Substitutions in a nanobody against archaeal ribosomal protein eS6

Target, small ribosomal subunit protein eS6 from a Micrarchaeota archaeon: MRVMQLIIADPKNGKSYKVEIPKDKEVEFVGKKIGDKVDGGVVGAAGYELELTGGSDDSGFPMRSDVAGQRKIRALLTKGVGYHTKEKGMQRKKVVRGNTYSSSIVQINAKIVKAGPIALDELFKSEGKKEEKK

Starting nanobody (VHH): QVQLVESGGGLVQAGGSLRLSCAASGFTDPIHIVHWYRQAPGKEREWVAAINMRTGTLHYADSVKGRFTISRDNAKNTVYLQMNSLKPEDTAVYYCNVIVERRSGIFDIYWGQGTQVTVSS

Backbone model:
Amino acid sequence: MRVMQLIIADPKNGKSYKVEIPKDKEVEFVGKKIGDKVDGGVVGAAGYELELTGGSDDSGFPMRSDVAGQRKIRALLTKGVGYHTKEKGMQRKKVVRGNTYSSSIVQINAKIVKAGPIALDELFKSEGKKEEKK
Amino acid sequence: QVQLVESGGGLVQAGGSLRLSCAASGFTDPIHIVHWYRQAPGKEREWVAAINMRTGTLHYADSVKGRFTISRDNAKNTVYLQMNSLKPEDTAVYYCNVIVERRSGIFDIYWGQGTQVTVSS
Repeated sequence: MRVMQLIIADPKNGKSYKVEIPKDKEVEFVGKKIGDKVDGGVVGAAGYELELTGGSDDSGFPMRSDVAGQRKIRALLTKGVGYHTKEKGMQRKKVVRGNTYSSSIVQINAKIVKAGPIALDELFKSEGKKEEKK
Repeated sequence: QVQLVESGGGLVQAGGSLRLSCAASGFTDPIHIVHWYRQAPGKEREWVAAINMRTGTLHYADSVKGRFTISRDNAKNTVYLQMNSLKPEDTAVYYCNVIVERRSGIFDIYWGQGTQVTVSS
């Protein structure tokens, strides 16, 4: 079962917060692009405005802001001229995703651009590791 | 199976009161934060109030301070929103939203289905 996670970076304190995006709210992200803003209330961060900064797909391939669309995996070869003696050792798989979020993206990175009334440290504070719980 | 059950909505005259409940069940970890939101027809969803279930800290939007009170029943994982001095502009579907830490540092978000509040003048 695929789960879409949002990782929110707070540039003021260097902390990150992981939140699972509810299934019925994934639509708020699909179709957006790196650089777009989203309302943090979707994930419980009331009043926050978040800027999308990247992500990765379900195979771990990263998104790139400089690649348009939802580009698929690609290794572009020069057409058949295998003059290439060097192609062999330098066969690089440059597998990336474009800058547009799709249902294949399972990790979304974002940063805070406007803070809400409740600090993320309060909203997403990790319990002090109740050691009794193991 | 996690459940959030909102109740207490209805039709009320301006100046009246309603008490909403958000009852949580099926959670294997303690709920950390409970928010109340509302959404009026044609408007964006608006945050209303929150309670930190670990500390008891309460937060209110300016538009409801002094009229709405959030409280809890620790034993029942239930949060209440007492809404007094209701105005027609309070008409909306009210949702509860909870934050739960499922694993250290990883948080799950749950939304209820909403309960309609209608305030007639």

The site spans the target's Lys18 to Lys25, the stretch from Gly41 to Ala46, and the region from Pro117 through a helix at Glu122 and Leu123 into the following loop. All three binder CDRs and several framework residues face it. Numbering runs sequentially along each chain rather than by an antibody scheme. None of these binders has been made or assayed; structures and binding effects alike are predictions. The baseline is the best design so far, initially the starting nanobody.

Variant 1. Asn52Lys replaces a CDR2 residue that hydrogen bonds to target Glu122. With lysine present, the binder's hold is predicted to loosen sharply. No reliable pose emerges. A positive charge might seem to suit glutamate, but the long side chain probably cannot fit where the short amide does.

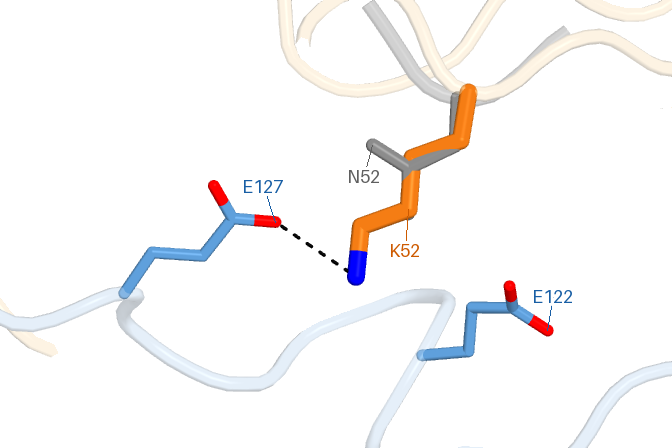
Asn52Lys near target Glu122 and Glu127, with the old side chain gray, the new one orange and target residues blue. Each close-up shows one of several predicted models, with close polar atoms joined by dashes; only those that persist from model to model count as bonds in the text.

Variant 2. Ser104Thr adds a methyl group to a CDR3 residue lying against target Lys129. Predicted binding holds steady versus the baseline. Threonine only grazes target Ser126, Gly128 and Lys130, suggesting that the Lys129 contact matters little. The substitution is not kept.

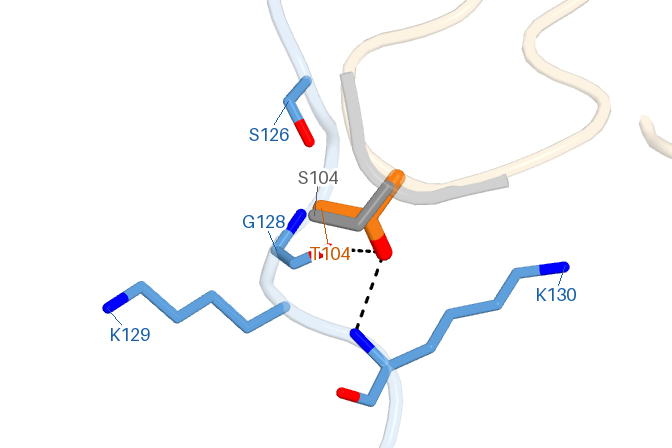
Ser104Thr with target Ser126, Gly128, Lys129 and Lys130.

Variant 3. His32Arg changes a CDR1 residue that hydrogen bonds to the backbone of target Glu122 and Leu123. The likely effect, as modelled, is weaker binding. The complex cannot be placed with confidence. Arginine may be too long to donate hydrogen bonds to a backbone this close.

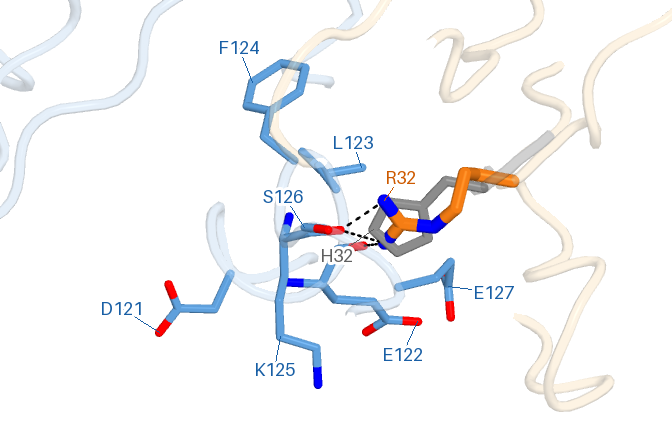
His32Arg beside target Asp121 through Glu127.

Variant 4. Glu101Gln and Ile106Tyr come together in CDR3. Glu101 rests against target Ser126 and hydrogen bonds to it and to the Glu127 backbone, while Ile106 brushes target Gln5 and Lys18. All told, this variant is predicted to bind more weakly. Its pose is uncertain, and the loss could stem from the missing carboxylate, the added ring or both.

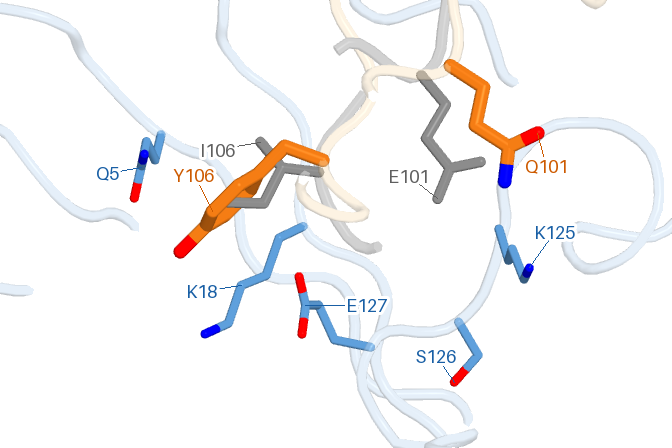
Glu101Gln and Ile106Tyr with target Gln5, Lys18, Lys125, Ser126 and Glu127.

Variant 5. Gly105Phe puts an aromatic ring on a CDR3 residue that lightly touches target Lys18 and Ser126. The computed consequence is weakened binding, with no dependable pose. The loop may need glycine's backbone freedom, or may lack room for the ring.

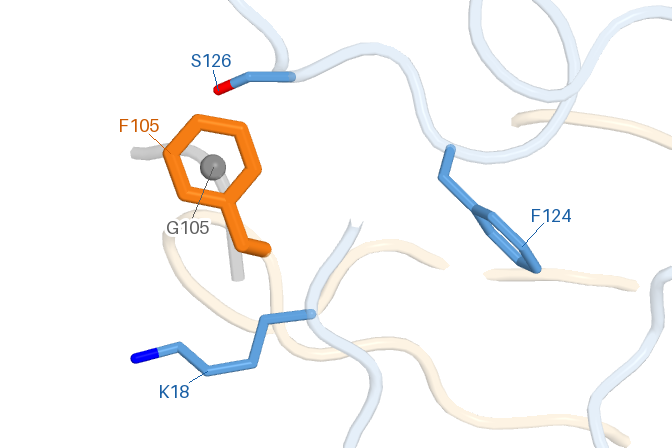
Gly105Phe with target Lys18, Phe124 and Ser126.

Variant 6. Ile106Thr makes the CDR3 residue that skims target Gln5 and Lys18 smaller and more polar. This renders the binder less sticky toward the target in the model. No trustworthy pose results, and such faint original contacts do not explain the loss. Isoleucine may help shape the loop.

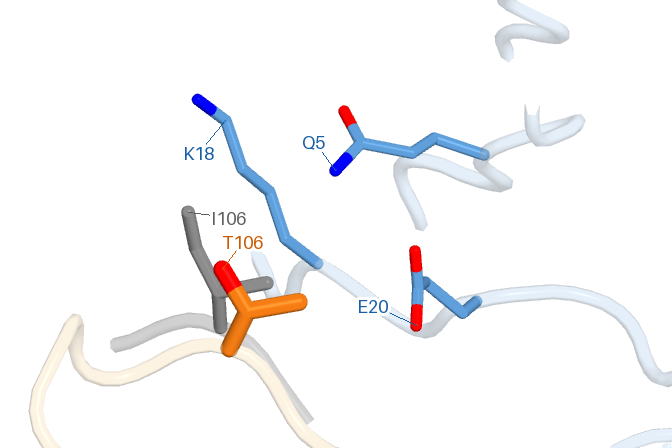
Ile106Thr with target Gln5, Lys18 and Glu20.

Variant 7. Asn52Gln lengthens by a methylene the CDR2 amide that hydrogen bonds to target Glu122. Given this substitution, the binder's grip is expected to slacken greatly. The pose is again unresolved. Since glutamine keeps the amide and adds no charge, length is the likeliest problem it shares with lysine.

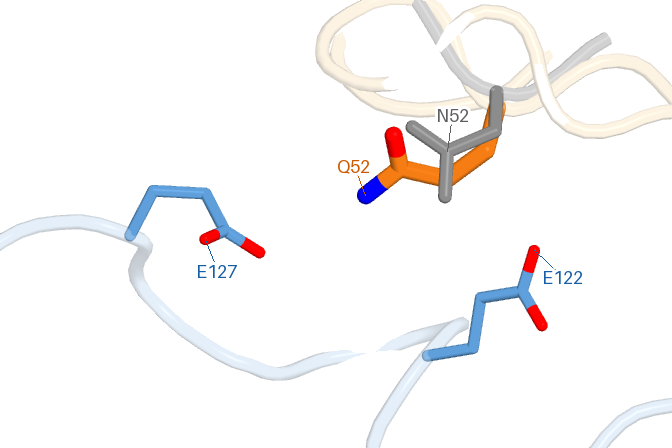
Asn52Gln with target Glu122 and Glu127.

Variant 8. Asn52Arg and Ser104Asp replace the binder residues that hydrogen bond to target Glu122 and lie against target Lys129, respectively. Predicted binding deteriorates steeply versus the baseline, and no convincing pose is found. Arginine fits the pattern of longer side chains faring badly at 52, but its effect cannot be separated from the aspartate's.

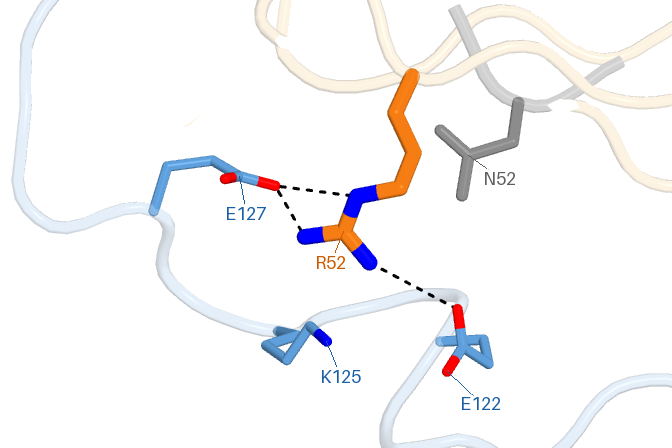
Asn52Arg with target Glu122, Lys125 and Glu127.

Variant 9. Asp108Ala removes a CDR3 carboxylate that sits close to the like charge of target Glu20. The expected effect is that binding gets stronger. Alanine now rests against Glu20, as does binder Arg102, already its salt-bridge partner, while binder Ile106 and Phe107 settle onto target Val19. Relief of charge repulsion probably lets the loop approach this strand. This variant becomes the baseline.

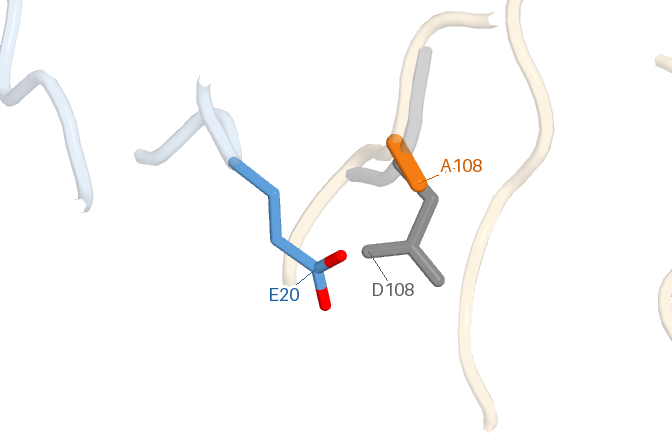
Asp108Ala beside target Glu20.

Variant 10. Arg102Trp replaces the CDR3 residue that lies along target Glu20 and forms a salt bridge with it. Overall, the variant is predicted to bind no differently. Tryptophan touches and hydrogen bonds to Glu20, and binder Ile106 shifts toward that residue. Binder Ile106 and Phe107 leave target Val19, and Ala108 leaves Glu20. Gains and losses appear to cancel, and arginine stays.

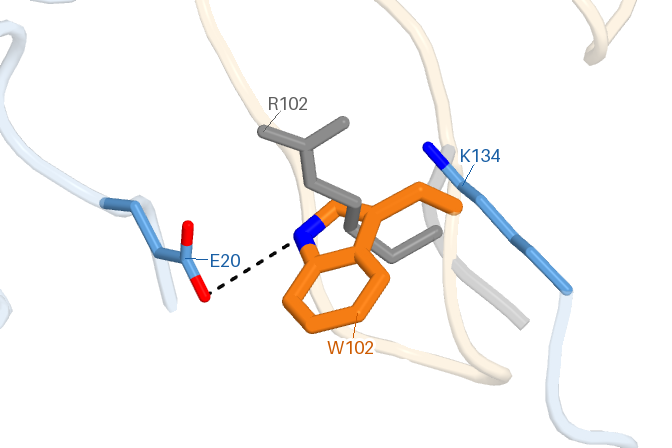
Arg102Trp with target Glu20 and Lys134.

Variant 11. His32Asn puts a small amide in place of the CDR1 ring that hydrogen bonds to the backbone of target Glu122 and Leu123. The predicted consequence is strengthened binding. Asparagine preserves that hydrogen bonding. Binder Ile106 gains contact with target Glu20, though it and Phe107 lose Val19, and binder Trp47 loses target Ile118. These shifts do not clearly explain the gain, but a compact donor may fit best here, consistent with the arginine result. Asn32 joins Ala108 in the baseline.

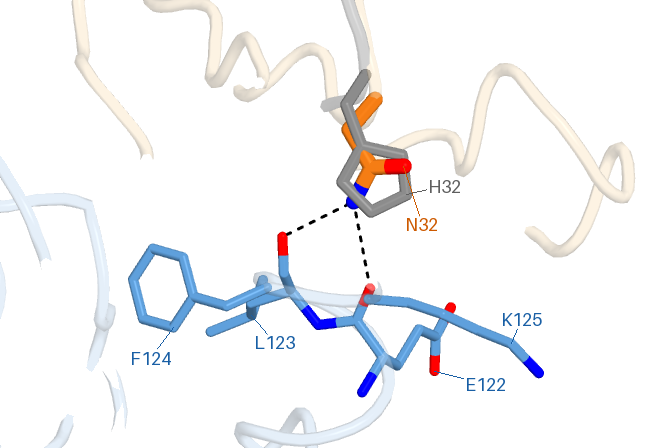
His32Asn with target Glu122, Leu123, Phe124 and Lys125.

Variant 12. Ala108Gly removes the CDR3 methyl group resting on target Glu20. This leaves the modelled binder no more or less sticky. Glycine makes no lasting target contact, while binder Ile109 gains contact with target Val19 and binder Trp111 with target Lys25. The earlier benefit at 108 therefore seems to come from losing the charge more than from alanine's packing. The baseline is unchanged.

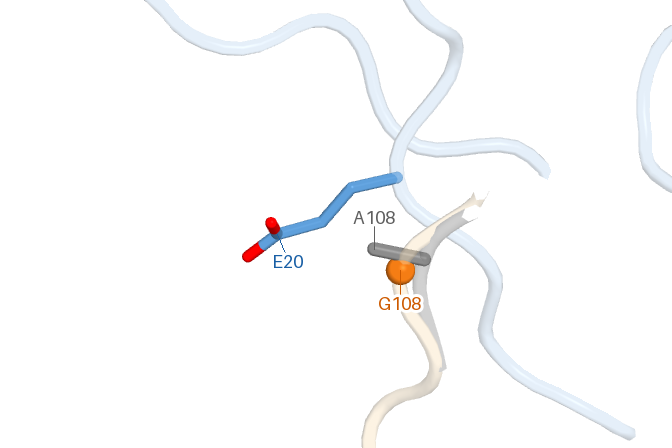
Ala108Gly beside target Glu20.

Variant 13. Ser104Thr and Ala108Gly are combined in CDR3. In this baseline Ser104 only brushes target Ser126, and Ala108 lies against target Glu20. With both substitutions present, the binder's hold is predicted to tighten. Thr104 has no persistent contact and Gly108 just grazes Glu20, so the gains lie elsewhere: binder His35 meets target Gly44, Tyr37 hydrogen bonds to the target's Gly41 backbone, and Ile106 returns to target Val19. Each substitution was neutral alone, Ser104Thr on an earlier baseline, so neither takes the credit. Together they may reshape the loop and reseat the binder. Both are carried forward.

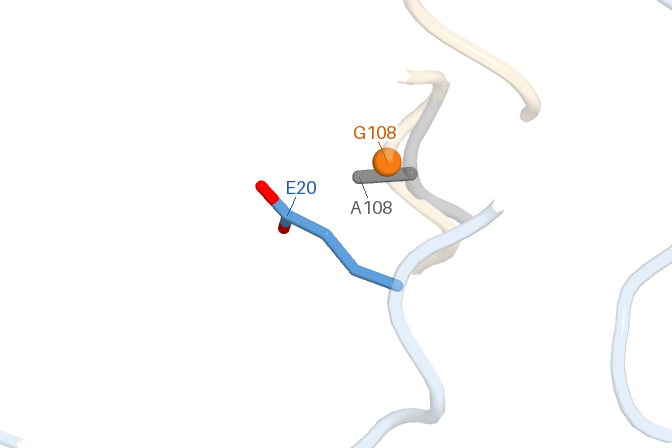
Ala108Gly in the double variant, beside target Glu20.

Variant 14. Ile99Leu moves the branch point of a CDR3 side chain nestled against target Gly44, Leu123 and Phe124. Computed binding falls far below the baseline. Leucine keeps Leu123 and Phe124 but loses Gly44. Binder His35 also loses its packing on Gly44, and Glu101 comes away from target Ser126. This hydrophobic patch apparently needs isoleucine's shape, which may also hold neighbouring contacts in place.

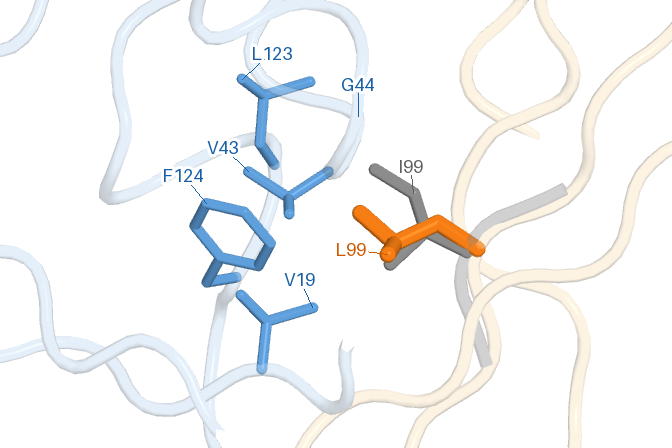
Ile99Leu with target Val19, Val43, Gly44, Leu123 and Phe124.

Variant 15. Arg102Trp returns on the newer baseline, where arginine still lies against target Glu20 and forms the salt bridge. The likely effect is weaker predicted binding. Tryptophan touches Glu20, this time without a hydrogen bond. Binder Thr104 gains a hydrogen bond to the target's Lys130 backbone, but Ile106 loses target Val19, and Trp111 loses both its packing and its backbone hydrogen bond at target Val42. Whether tryptophan is tolerated seems to depend on the surrounding residues and on keeping a polar link to Glu20.

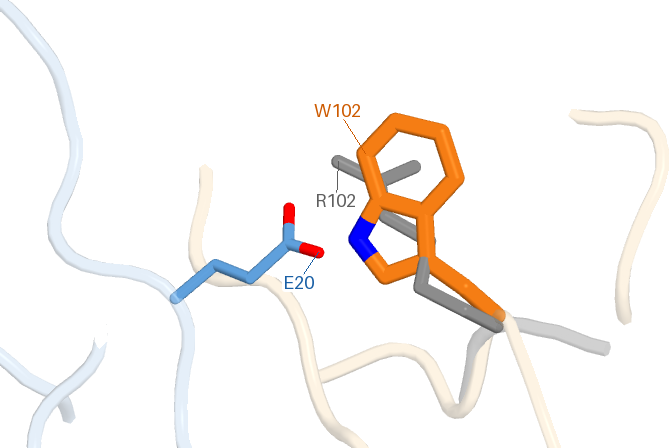
Arg102Trp beside target Glu20.

Variant 16. His59Arg changes a CDR2 residue that lies on target Ile118 and hydrogen bonds to target Glu122. Altogether, the variant is predicted to bind far more weakly. Arginine keeps Ile118 but loses the hydrogen bond and forms no salt bridge. Binder His35, Tyr37 and Ile99 also lose contacts with target Gly44, Gly41 and Leu123, respectively. The longer side chain probably overshoots Glu122 and disturbs the wider interface.

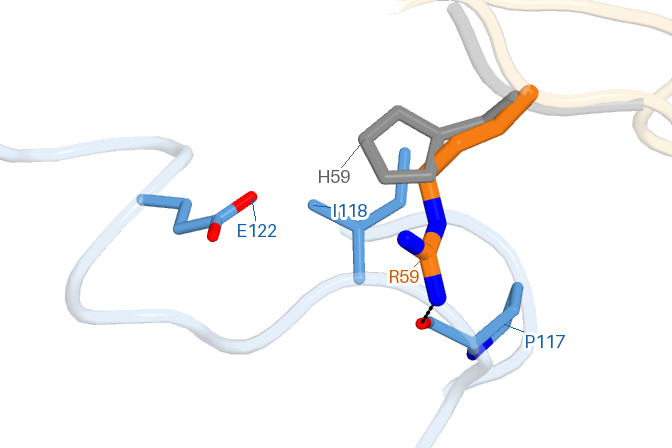
His59Arg with target Pro117, Ile118 and Glu122.

The best design is variant 13, which differs from the start by His32Asn, Ser104Thr and Asp108Gly. Its predicted binding is far better than the starting nanobody's, and its interface is modelled with confidence. In this final model, Asn32 hydrogen bonds to the backbone of target Lys125.

Final sequence: QVQLVESGGGLVQAGGSLRLSCAASGFTDPINIVHWYRQAPGKEREWVAAINMRTGTLHYADSVKGRFTISRDNAKNTVYLQMNSLKPEDTAVYYCNVIVERRTGIFGIYWGQGTQVTVSS

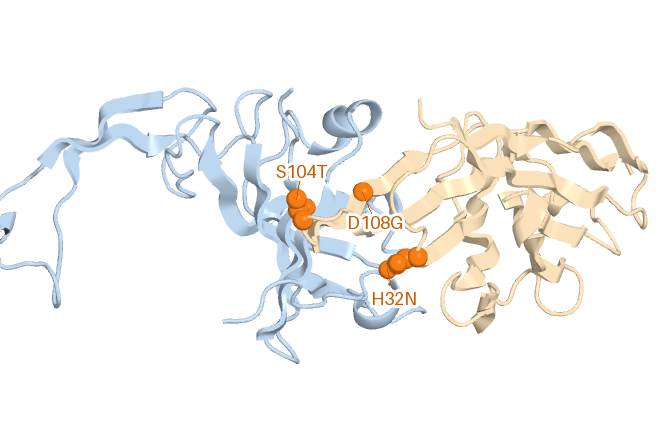
The whole final complex, with the target pale blue, the binder pale orange and the side chains that differ from the start as orange spheres.

For this target, the predictions favor close fit over added bulk or charge. Target Glu122 is best met by short hydrogen-bonding side chains, binder Asn52 and His59, and the neighbouring backbone by a compact donor such as Asn32. Longer replacements at these positions are disfavored, even when positively charged. The patch at target Gly44, Leu123 and Phe124 favors isoleucine over leucine at binder position 99. Target Glu20 is best served by Arg102, with a small, uncharged residue instead of aspartate at 108; glycine there does best when paired with Thr104.

The predictions also favor keeping binder Gly105 and Ile106, and avoiding phenylalanine at the first and threonine at the second. Binder Glu101, never changed alone, hydrogen bonds to target Ser126 and the Glu127 backbone. Other modelled contacts, not probed by substitution, also look worth preserving: binder Arg54 pairs with target Glu127, Phe107 bonds backbone to backbone with target Lys18 and Glu20, His35, Tyr37 and Trp111 hydrogen bond along the target's Gly41 to Gly44 backbone, and Ile33, Trp47 and Ile109 cover nonpolar target surface.